# Design review: a minibinder against a Corynebacterium cardiolipin synthase N-terminal domain-containing protein

The target was a cardiolipin synthase N-terminal domain-containing protein from Corynebacterium, or possibly one domain of it. Its binding site was mostly helical, mixing aromatic and aliphatic side chains with lysines and a few acidic residues.

Target sequence: MSAKKIDVKDSLSAKLAEWKSFSPAGKATVIAAVVAELAAKGGVWADLAKRPADKVRGPKWLWAVLSLVNGFGPGAYFMLGRKK

Starting binder, 68 residues in three helices: SSPYEFFQEITSDLIRLIVNSEDPEEEIEEVIEEVEEKAEEGDEDAEEFALILKLYKGAIKIIVKLKQ

In silico complex, binder last:
Amino acid sequence: MSAKKIDVKDSLSAKLAEWKSFSPAGKATVIAAVVAELAAKGGVWADLAKRPADKVRGPKWLWAVLSLVNGFGPGAYFMLGRKK
Amino acid sequence: SSPYEFFQEITSDLIRLIVNSEDPEEEIEEVIEEVEEKAEEGDEDAEEFALILKLYKGAIKIIVKLKQ
């Protein structure tokens, strides 16, 4: 369904208007959250890049995507996703 | 909405893009180009937002590479 693809792009484009409405403190909060999220998840992505697929439970790309989900911490991958 | 809700909404949209799009890297690049056109007109807020989108494009590139 092409409507869902268009909805995501339109949603992202519309976020510029909301971004403009934030105070400097609000913008700093968003930037800090983005940077912190990417830093925390980078360890997961680095390990996935180095680890053989047969040493990872399930598809690597699934763990990479799950790492973006809010509430999913890097610890979950290291506790549950790696094989000994 | 609040800054935290804004952050969560963007993250949700990006996850949907990665999961549902055949070429999520191209789709986010199209959005970046649209925002950068406004930045070239002197819109400093658009310049800032484009930088955020570029950070997420970097994450998309890594995730897409792991699908291959």
């Amino acid at each position: 369904m092409s409507a869902k693809k268009i909805d995501v792009k339109d949603s992202l484009s519309a976020k510029l208007a909301e971004w403009k409405s934030f105070s400097p403190a609000g913008k700093a909060t968003v930037i800090a959250a983005v940077v912190a999220e990417l830093a925390a998840k980078g360890g997961v992505w680095a390990d996935l890049a180095k680890r053989p697929a047969d040493k990872v439970r399930g598809p690597k790309w699934l763990w990479a995507v799950l790492s973006l989900v809010n509430g999913f911490g890097p610890g979950a991958y290291f506790m549950l996703g790696r094989k000994k | 909405s609040s800054p935290y809700e804004f952050f969560q909404e963007i993250t949700s949209d990006l996850i949907r893009l990665i999961v549902n799009s055949e070429d999520p890297e191209e789709e986010i690049e199209e959005v970046i180009e649209e925002v950068e056109e406004k930045a070239e007109e002197g819109d400093e807020d658009a310049e800032e937002f484009a930088l955020i989108l570029k950070l997420y494009k970097g994450a998309i590139k890594i995730i897409v590479k792991l699908k291959q």

Binder helix 1 reached the target around F22, K15 and L68, helix 2 met target K9 to L16, and helix 3 ran from target W19 to W45 and W61. All structures and binding outcomes here were computed, not measured. Each trial edited the best design so far, called the reference, and was compared with it. Edits always name binder residues.

## Helix 1 beside target L68 to N70

Trial 1 made I15L, where the isoleucine had rested against target L68 and V69. With this edit, predicted binding was essentially unaffected, and the reference stayed. The leucine met target V65 instead, apparently trading one hydrophobic contact for a comparable one.

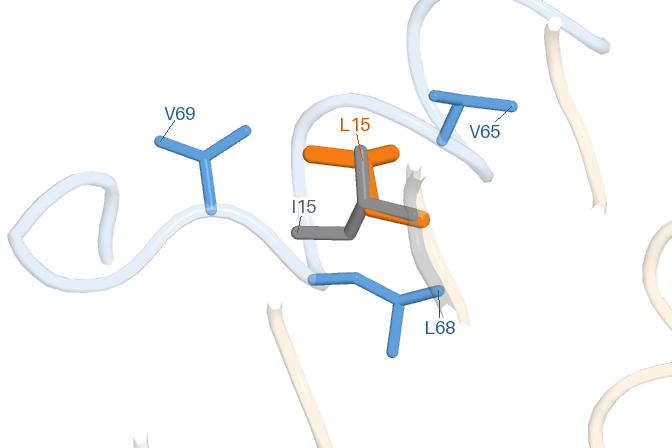
Binder edit I15L with target V65, L68 and V69, showing the old side chain in gray, the new one in orange and target residues in blue. Each close-up shows one of several predicted models, with close polar atoms joined by dashes; some don't hold up in repeat predictions, and the text doesn't count them.

Trial 2 made Q8T, at a glutamine that had only grazed target N70. Judged against the reference, the variant's modelled hold was neither firmer nor looser, and it was not kept. Threonine grazed N70 too, suggesting little had changed locally, although binder Y56 gained contact with target L38.

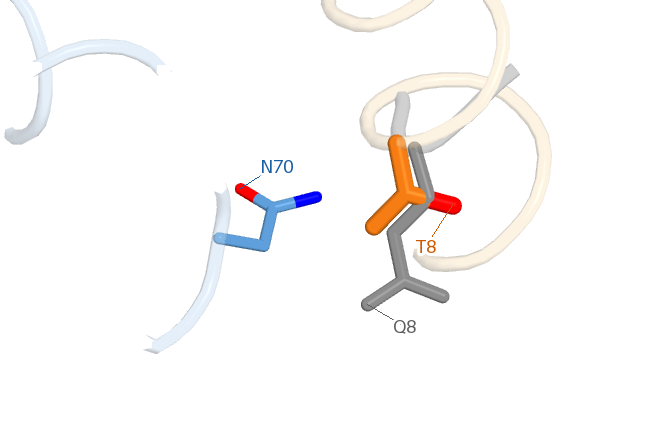
Binder edit Q8T beside target N70.

## Helix 3 and the target's tryptophans

Trial 3 made F49Y+L66F. Binder F49 had lain against target K15, L16 and W19, and binder L66 against target L48. Taken together, the edits appeared to favor binding in the prediction, and the variant became the reference.

Binder Y49 kept the ring's contacts and added a hydrogen bond to the backbone of target L12. Binder F66 spread across target W45, L48, A49, K60, W61 and A64. Elsewhere, a salt bridge formed between binder D45 and target K20, and one between binder E9 and target K15 was lost. Either the new hydroxyl or the fuller packing among the tryptophans could have helped, but the trial did not separate them.

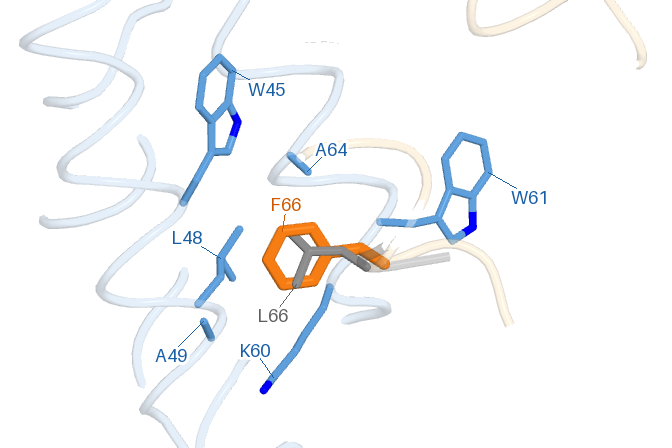
Binder edit L66F among target W45, L48, A49, K60, W61 and A64.

## Along helix 1

Trial 4 tried N20Y, at an asparagine with no lasting target contact. Binding held steady, per the model, and the edit was dropped. The tyrosine found no stable partner either, which probably explained the result.

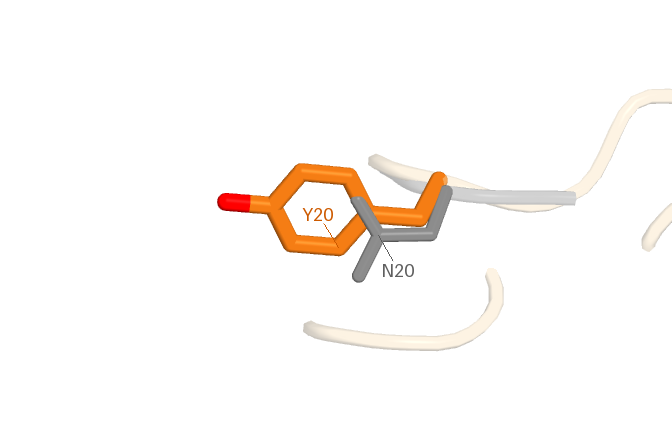
Binder edit N20Y, with no target residue near enough to be drawn.

Trial 5 made F6M+F7V+I15L. In the reference, binder F6 had touched target K15, E18, W19, F22 and V30; binder F7, target A33, V34, E37 and N70; and binder I15, target L68. Predicted affinity increased relative to the reference, and all three edits were carried forward.

Binder M6 kept the old partners except V30, binder V7 met target V30 and V34, and binder L15 covered target L68 and V69. Among other shifts, binder T11 gained a hydrogen bond to target E37. Removing two bulky rings may have let helix 1 settle better, though no single edit could be credited from this trial.

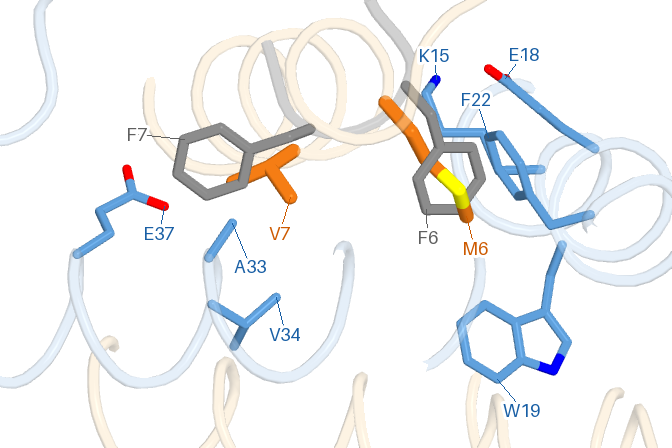
Binder edits F6M+F7V with target K15, E18, W19, F22, A33, V34 and E37.

## The middle of the site, around target W19 and V34

Trial 6 made Y56V in helix 3, where the tyrosine had packed against target V34 and L38 and hydrogen-bonded to target E37. In silico, affinity declined relative to the reference, so Y56 stayed. Valine made no steady target contact, and the bond from binder T11 to target E37 also disappeared. The short side chain probably could not span the gap, and it had no hydroxyl to offer the carboxylate.

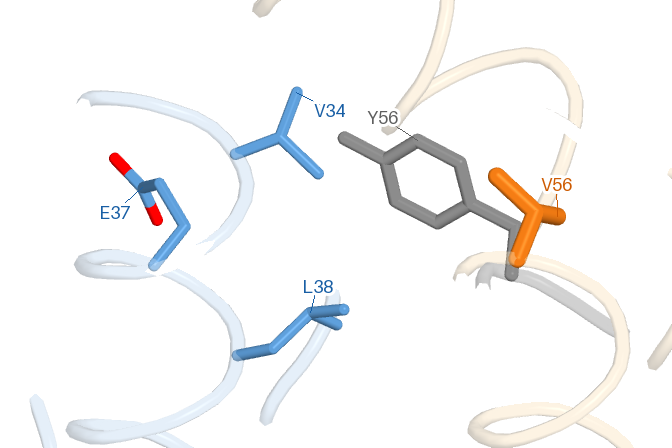
Binder edit Y56V with target V34, E37 and L38.

Trial 7 made M6F+I52L. Binder M6 had contacted target K15, E18, W19 and F22, while binder I52, in helix 3, had leaned on the same W19. Predicted binding suffered with this pair, and neither edit was kept.

Binder F6 added target V30 and binder L52 added target V34, but binder T11 lost its bond to target E37 and binder Y56 lost target L38. The added packing may have come at the cost of the fit nearby, with either edit potentially responsible.

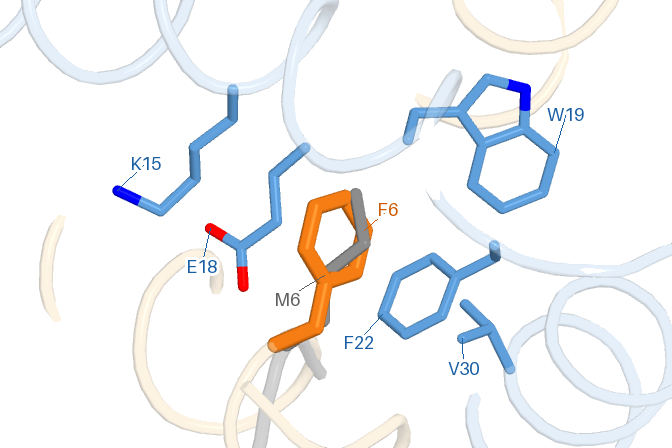
Binder edit M6F with target K15, E18, W19, F22 and V30.

## Helix 3 beside target W61

Trial 8 made K67M, at a lysine that had lain against target W61. Judged against the reference, the variant's computed hold was firmer, and it became the new reference. Methionine only brushed target W61 and V65, and binder V7 eased away from target V30 and V34, so the contacts did not explain the gain. Removing a positive charge near a lysine-rich target was one possible reason.

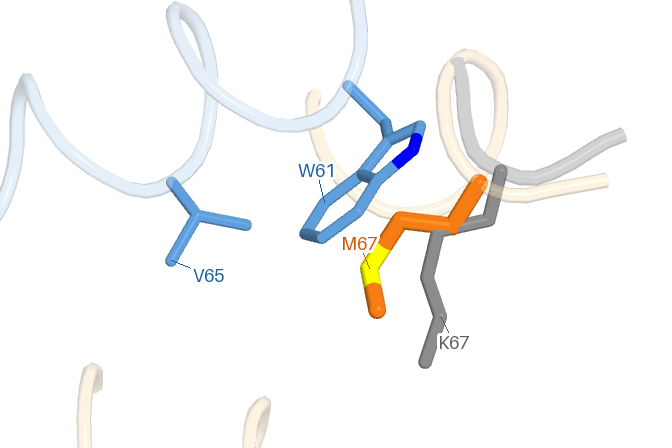
Binder edit K67M beside target W61 and V65.

## Hydrophobic contacts around target L12, V34 and L68

Trial 9 made V7Y+L14M+Y49F. Binder V7 had lightly touched target V30, A33, V34 and E37, and binder L14 had grazed target L68. Binder Y49 had bonded to the backbone of target L12 while resting on target K15, L16 and W19. Taken as a set, the edits appeared to disfavor predicted binding strongly, and they were discarded.

Binder Y7 pressed against target A33, V34 and E37, and binder M14 reached target L12. Binder F49 kept its packing without the hydrogen bond, and binder E34 lost its bond to target S13. The missing hydroxyl and the renewed bulk at position 7 were plausible causes, but no edit was isolated.

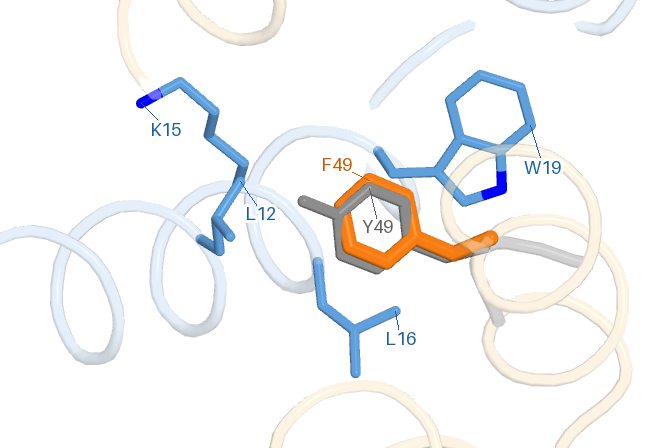
Binder edit Y49F with target L12, K15, L16 and W19.

Trial 10 tried L15I, where the leucine had covered target L68 and V69. Binding dropped sharply, per the model, and L15 stayed. Isoleucine touched the same residues, but binder Q8 lost its packing and backbone hydrogen bond with target N70.

The two isomers had been interchangeable in trial 1, so the preference evidently depended on the surrounding design. Isoleucine branches close to the backbone, which may have become awkward only after other edits had changed how helix 1 sat.

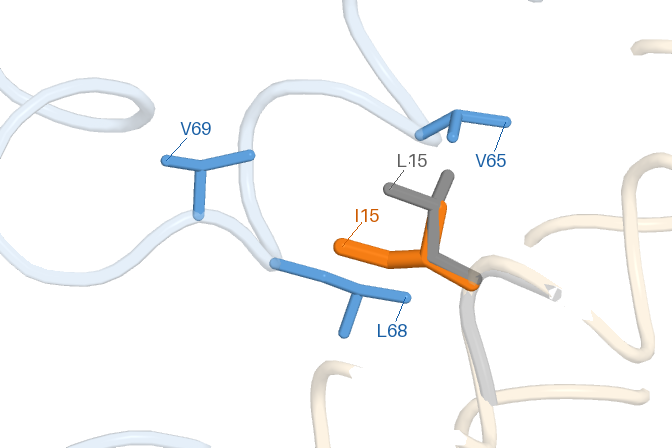
Binder edit L15I with target V65, L68 and V69.

## Charged positions facing target V8 to E18

Trial 11 made K38R in helix 2, at a lysine that had scarcely reached target L16. The variant's expected affinity matched that of the reference, which was retained. Arginine lay more fully against L16, but with the charge unchanged, that extra contact seemed to count for little.

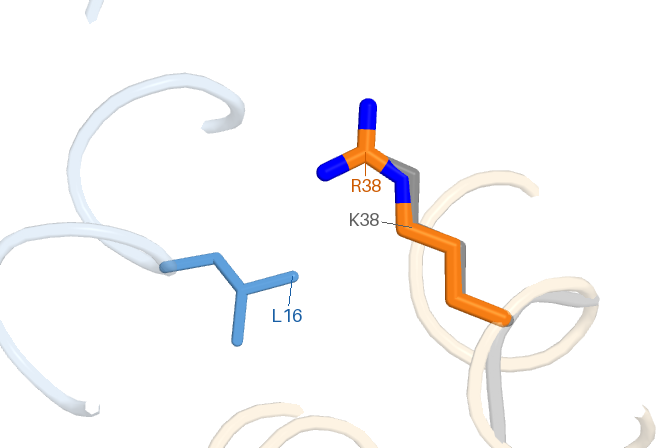
Binder edit K38R beside target L16.

Trial 12 made E34R, also in helix 2, where the glutamate had hydrogen-bonded to target S13. In silico, affinity was on par with the reference, and the edit was not adopted. Arginine kept that bond and formed a salt bridge with target D10, but also came close to the positive charge of target K9. Attraction and repulsion may have cancelled.

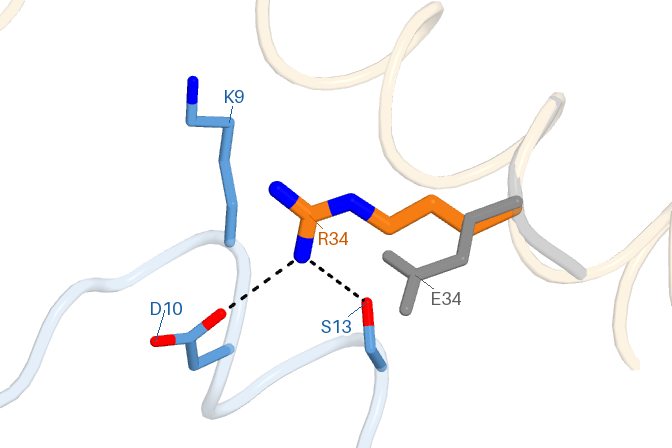
Binder edit E34R with target K9, D10 and S13.

Trial 13 made E9N+R16E in helix 1. Binder E9 had rested on target K15, near the like charge of target E18, and binder R16 had rested on target V8. Modelled binding was little affected by the pair, and the reference stood.

Binder N9 shed the repulsion but only skimmed target K15, possibly an even trade. Binder E16 still touched target V8, suggesting that this contact used the side chain's carbon stem regardless of charge.

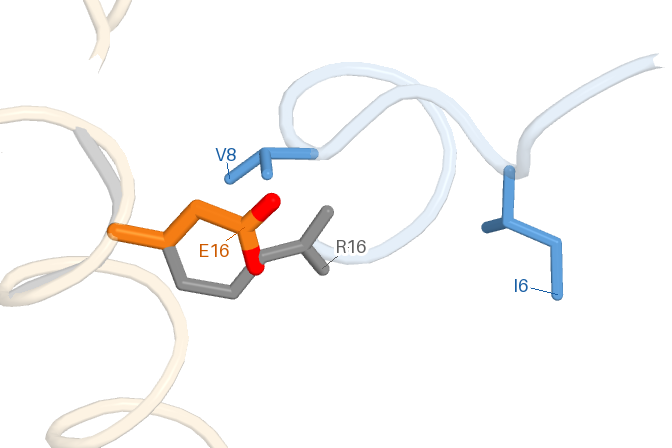
Binder edit R16E with target I6 and V8.

## The surface around target W19 and F22

Trial 14 made P3I at the start of helix 1, where the proline had nestled against target F22, G26, T29 and V30. Judged against the reference, the predicted hold was looser, so P3 remained. Isoleucine had the same partners, leaving no explanation in the contacts. Proline's compact, rigid ring may have better suited the helix's first turn and the surface at target G26.

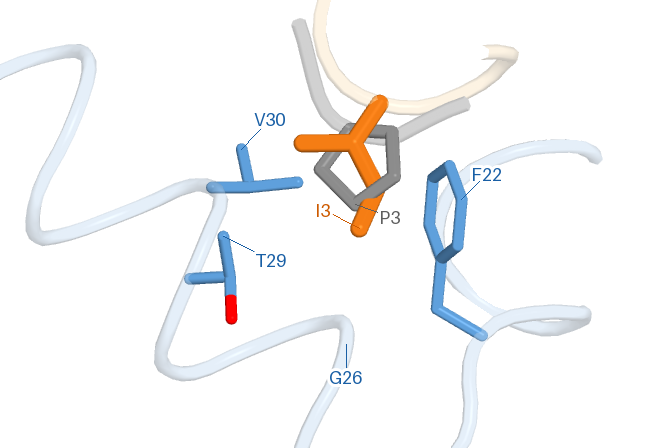
Binder edit P3I with target F22, G26, T29 and V30.

Trial 15 made M6R+E34V. Binder M6 had sat among target K15, E18, W19 and F22, and binder E34 had bonded to target S13. Together, the edits appeared to weigh heavily against binding in the model, and both were rejected.

Binder R6 formed a salt bridge with target E18 and kept target F22, but lost target K15 and W19. The new valine had no steady target contact. A salt bridge probably made a poor substitute for hydrophobic packing, although losing the bond to target S13 could also have contributed.

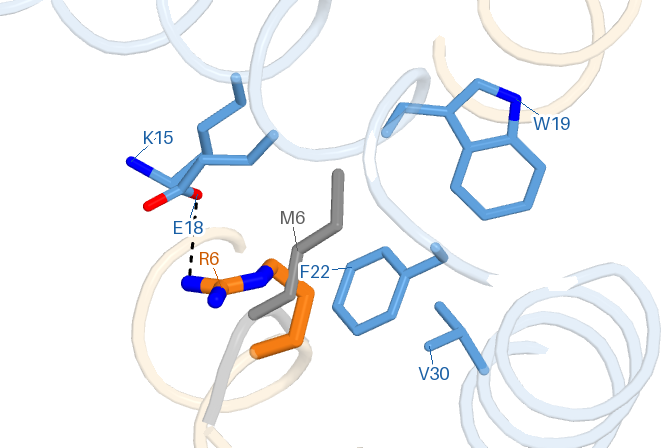
Binder edit M6R with target K15, E18, W19, F22 and V30.

## Contacts at target K27 and L68

Trial 16 tried L14I+D45G. Binder L14 had grazed target L68. Binder D45, in helix 3, had made a backbone hydrogen bond with target W19, touched target K20 and formed a salt bridge with target K27. Binding held steady, per the model, and the reference was unchanged.

Binder I14 only brushed target L12 and L68. Binder G45 kept just the backbone bond, and binder E48 lost its hydrogen bond to target W19 and its salt bridge with target K27. These polar links may have been worth little, as is common near solvent, unless L14I offset their loss.

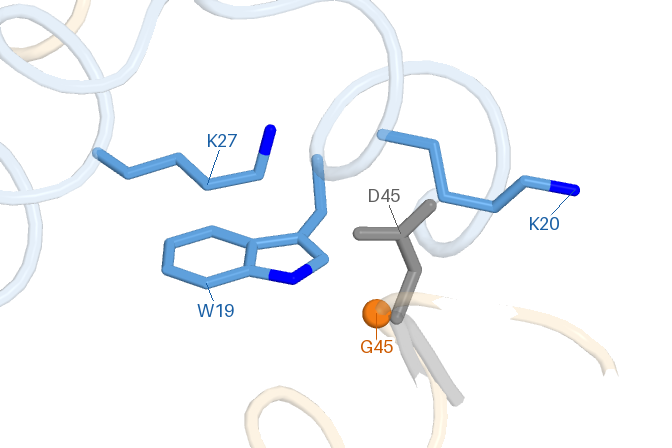
Binder edit D45G with target W19, K20 and K27.

Trial 17 made L15Y, again at the leucine lying on target L68 and V69. The variant's computed affinity was level with the reference, and leucine was retained. Tyrosine kept both partners and added target V65, while binder I18 reached target L68. The patch seemed to accept a larger side chain that, like leucine, was unbranched at its first carbon, without rewarding the extra size.

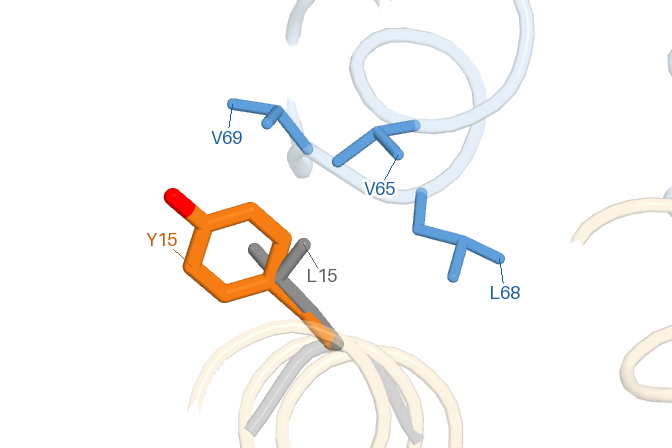
Binder edit L15Y with target V65, L68 and V69.

## The whole interface

The best design was the reference established in trial 8. It carried F6M+F7V+I15L+F49Y+L66F+K67M and was predicted to bind far better than the start, with a confidently modelled interface.

Final binder sequence: SSPYEMVQEITSDLLRLIVNSEDPEEEIEEVIEEVEEKAEEGDEDAEEYALILKLYKGAIKIIVKFMQ

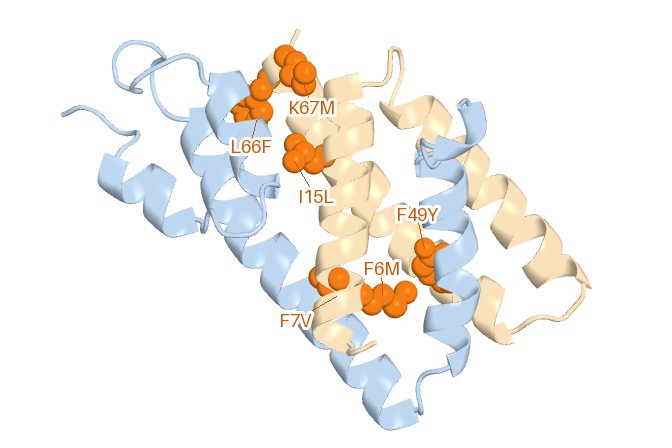
The final complex, with the target in pale blue, the binder in pale orange and side chains that differ from the start as orange spheres.

The predictions favored a largely hydrophobic interface carried by binder helices 1 and 3. Single edits gave the clearest evidence, supporting proline at binder position 3 against target F22 and G26, leucine or tyrosine at 15 against target L68 and V69, tyrosine at 56 reaching target E37, and methionine over lysine at 67. Combined edits pointed, less certainly, to methionine at binder position 6, a small valine at 7, tyrosine at 49 bonding to the backbone of target L12, and phenylalanine at 66 against target W45 and W61.

The substitutions tried at binder positions 8, 9, 16, 20, 38 and 45 left predicted binding about level, as did E34R, and extra contacts or salt bridges were no reliable sign of a gain. The predictions argued against shortening binder Y56 to valine and against isoleucine at position 3 or, in the improved design, at 15. On the weaker evidence of combined edits, they also favored keeping the hydroxyl of binder Y49, keeping charge away from position 6, and avoiding aromatic rings at 6 and 7.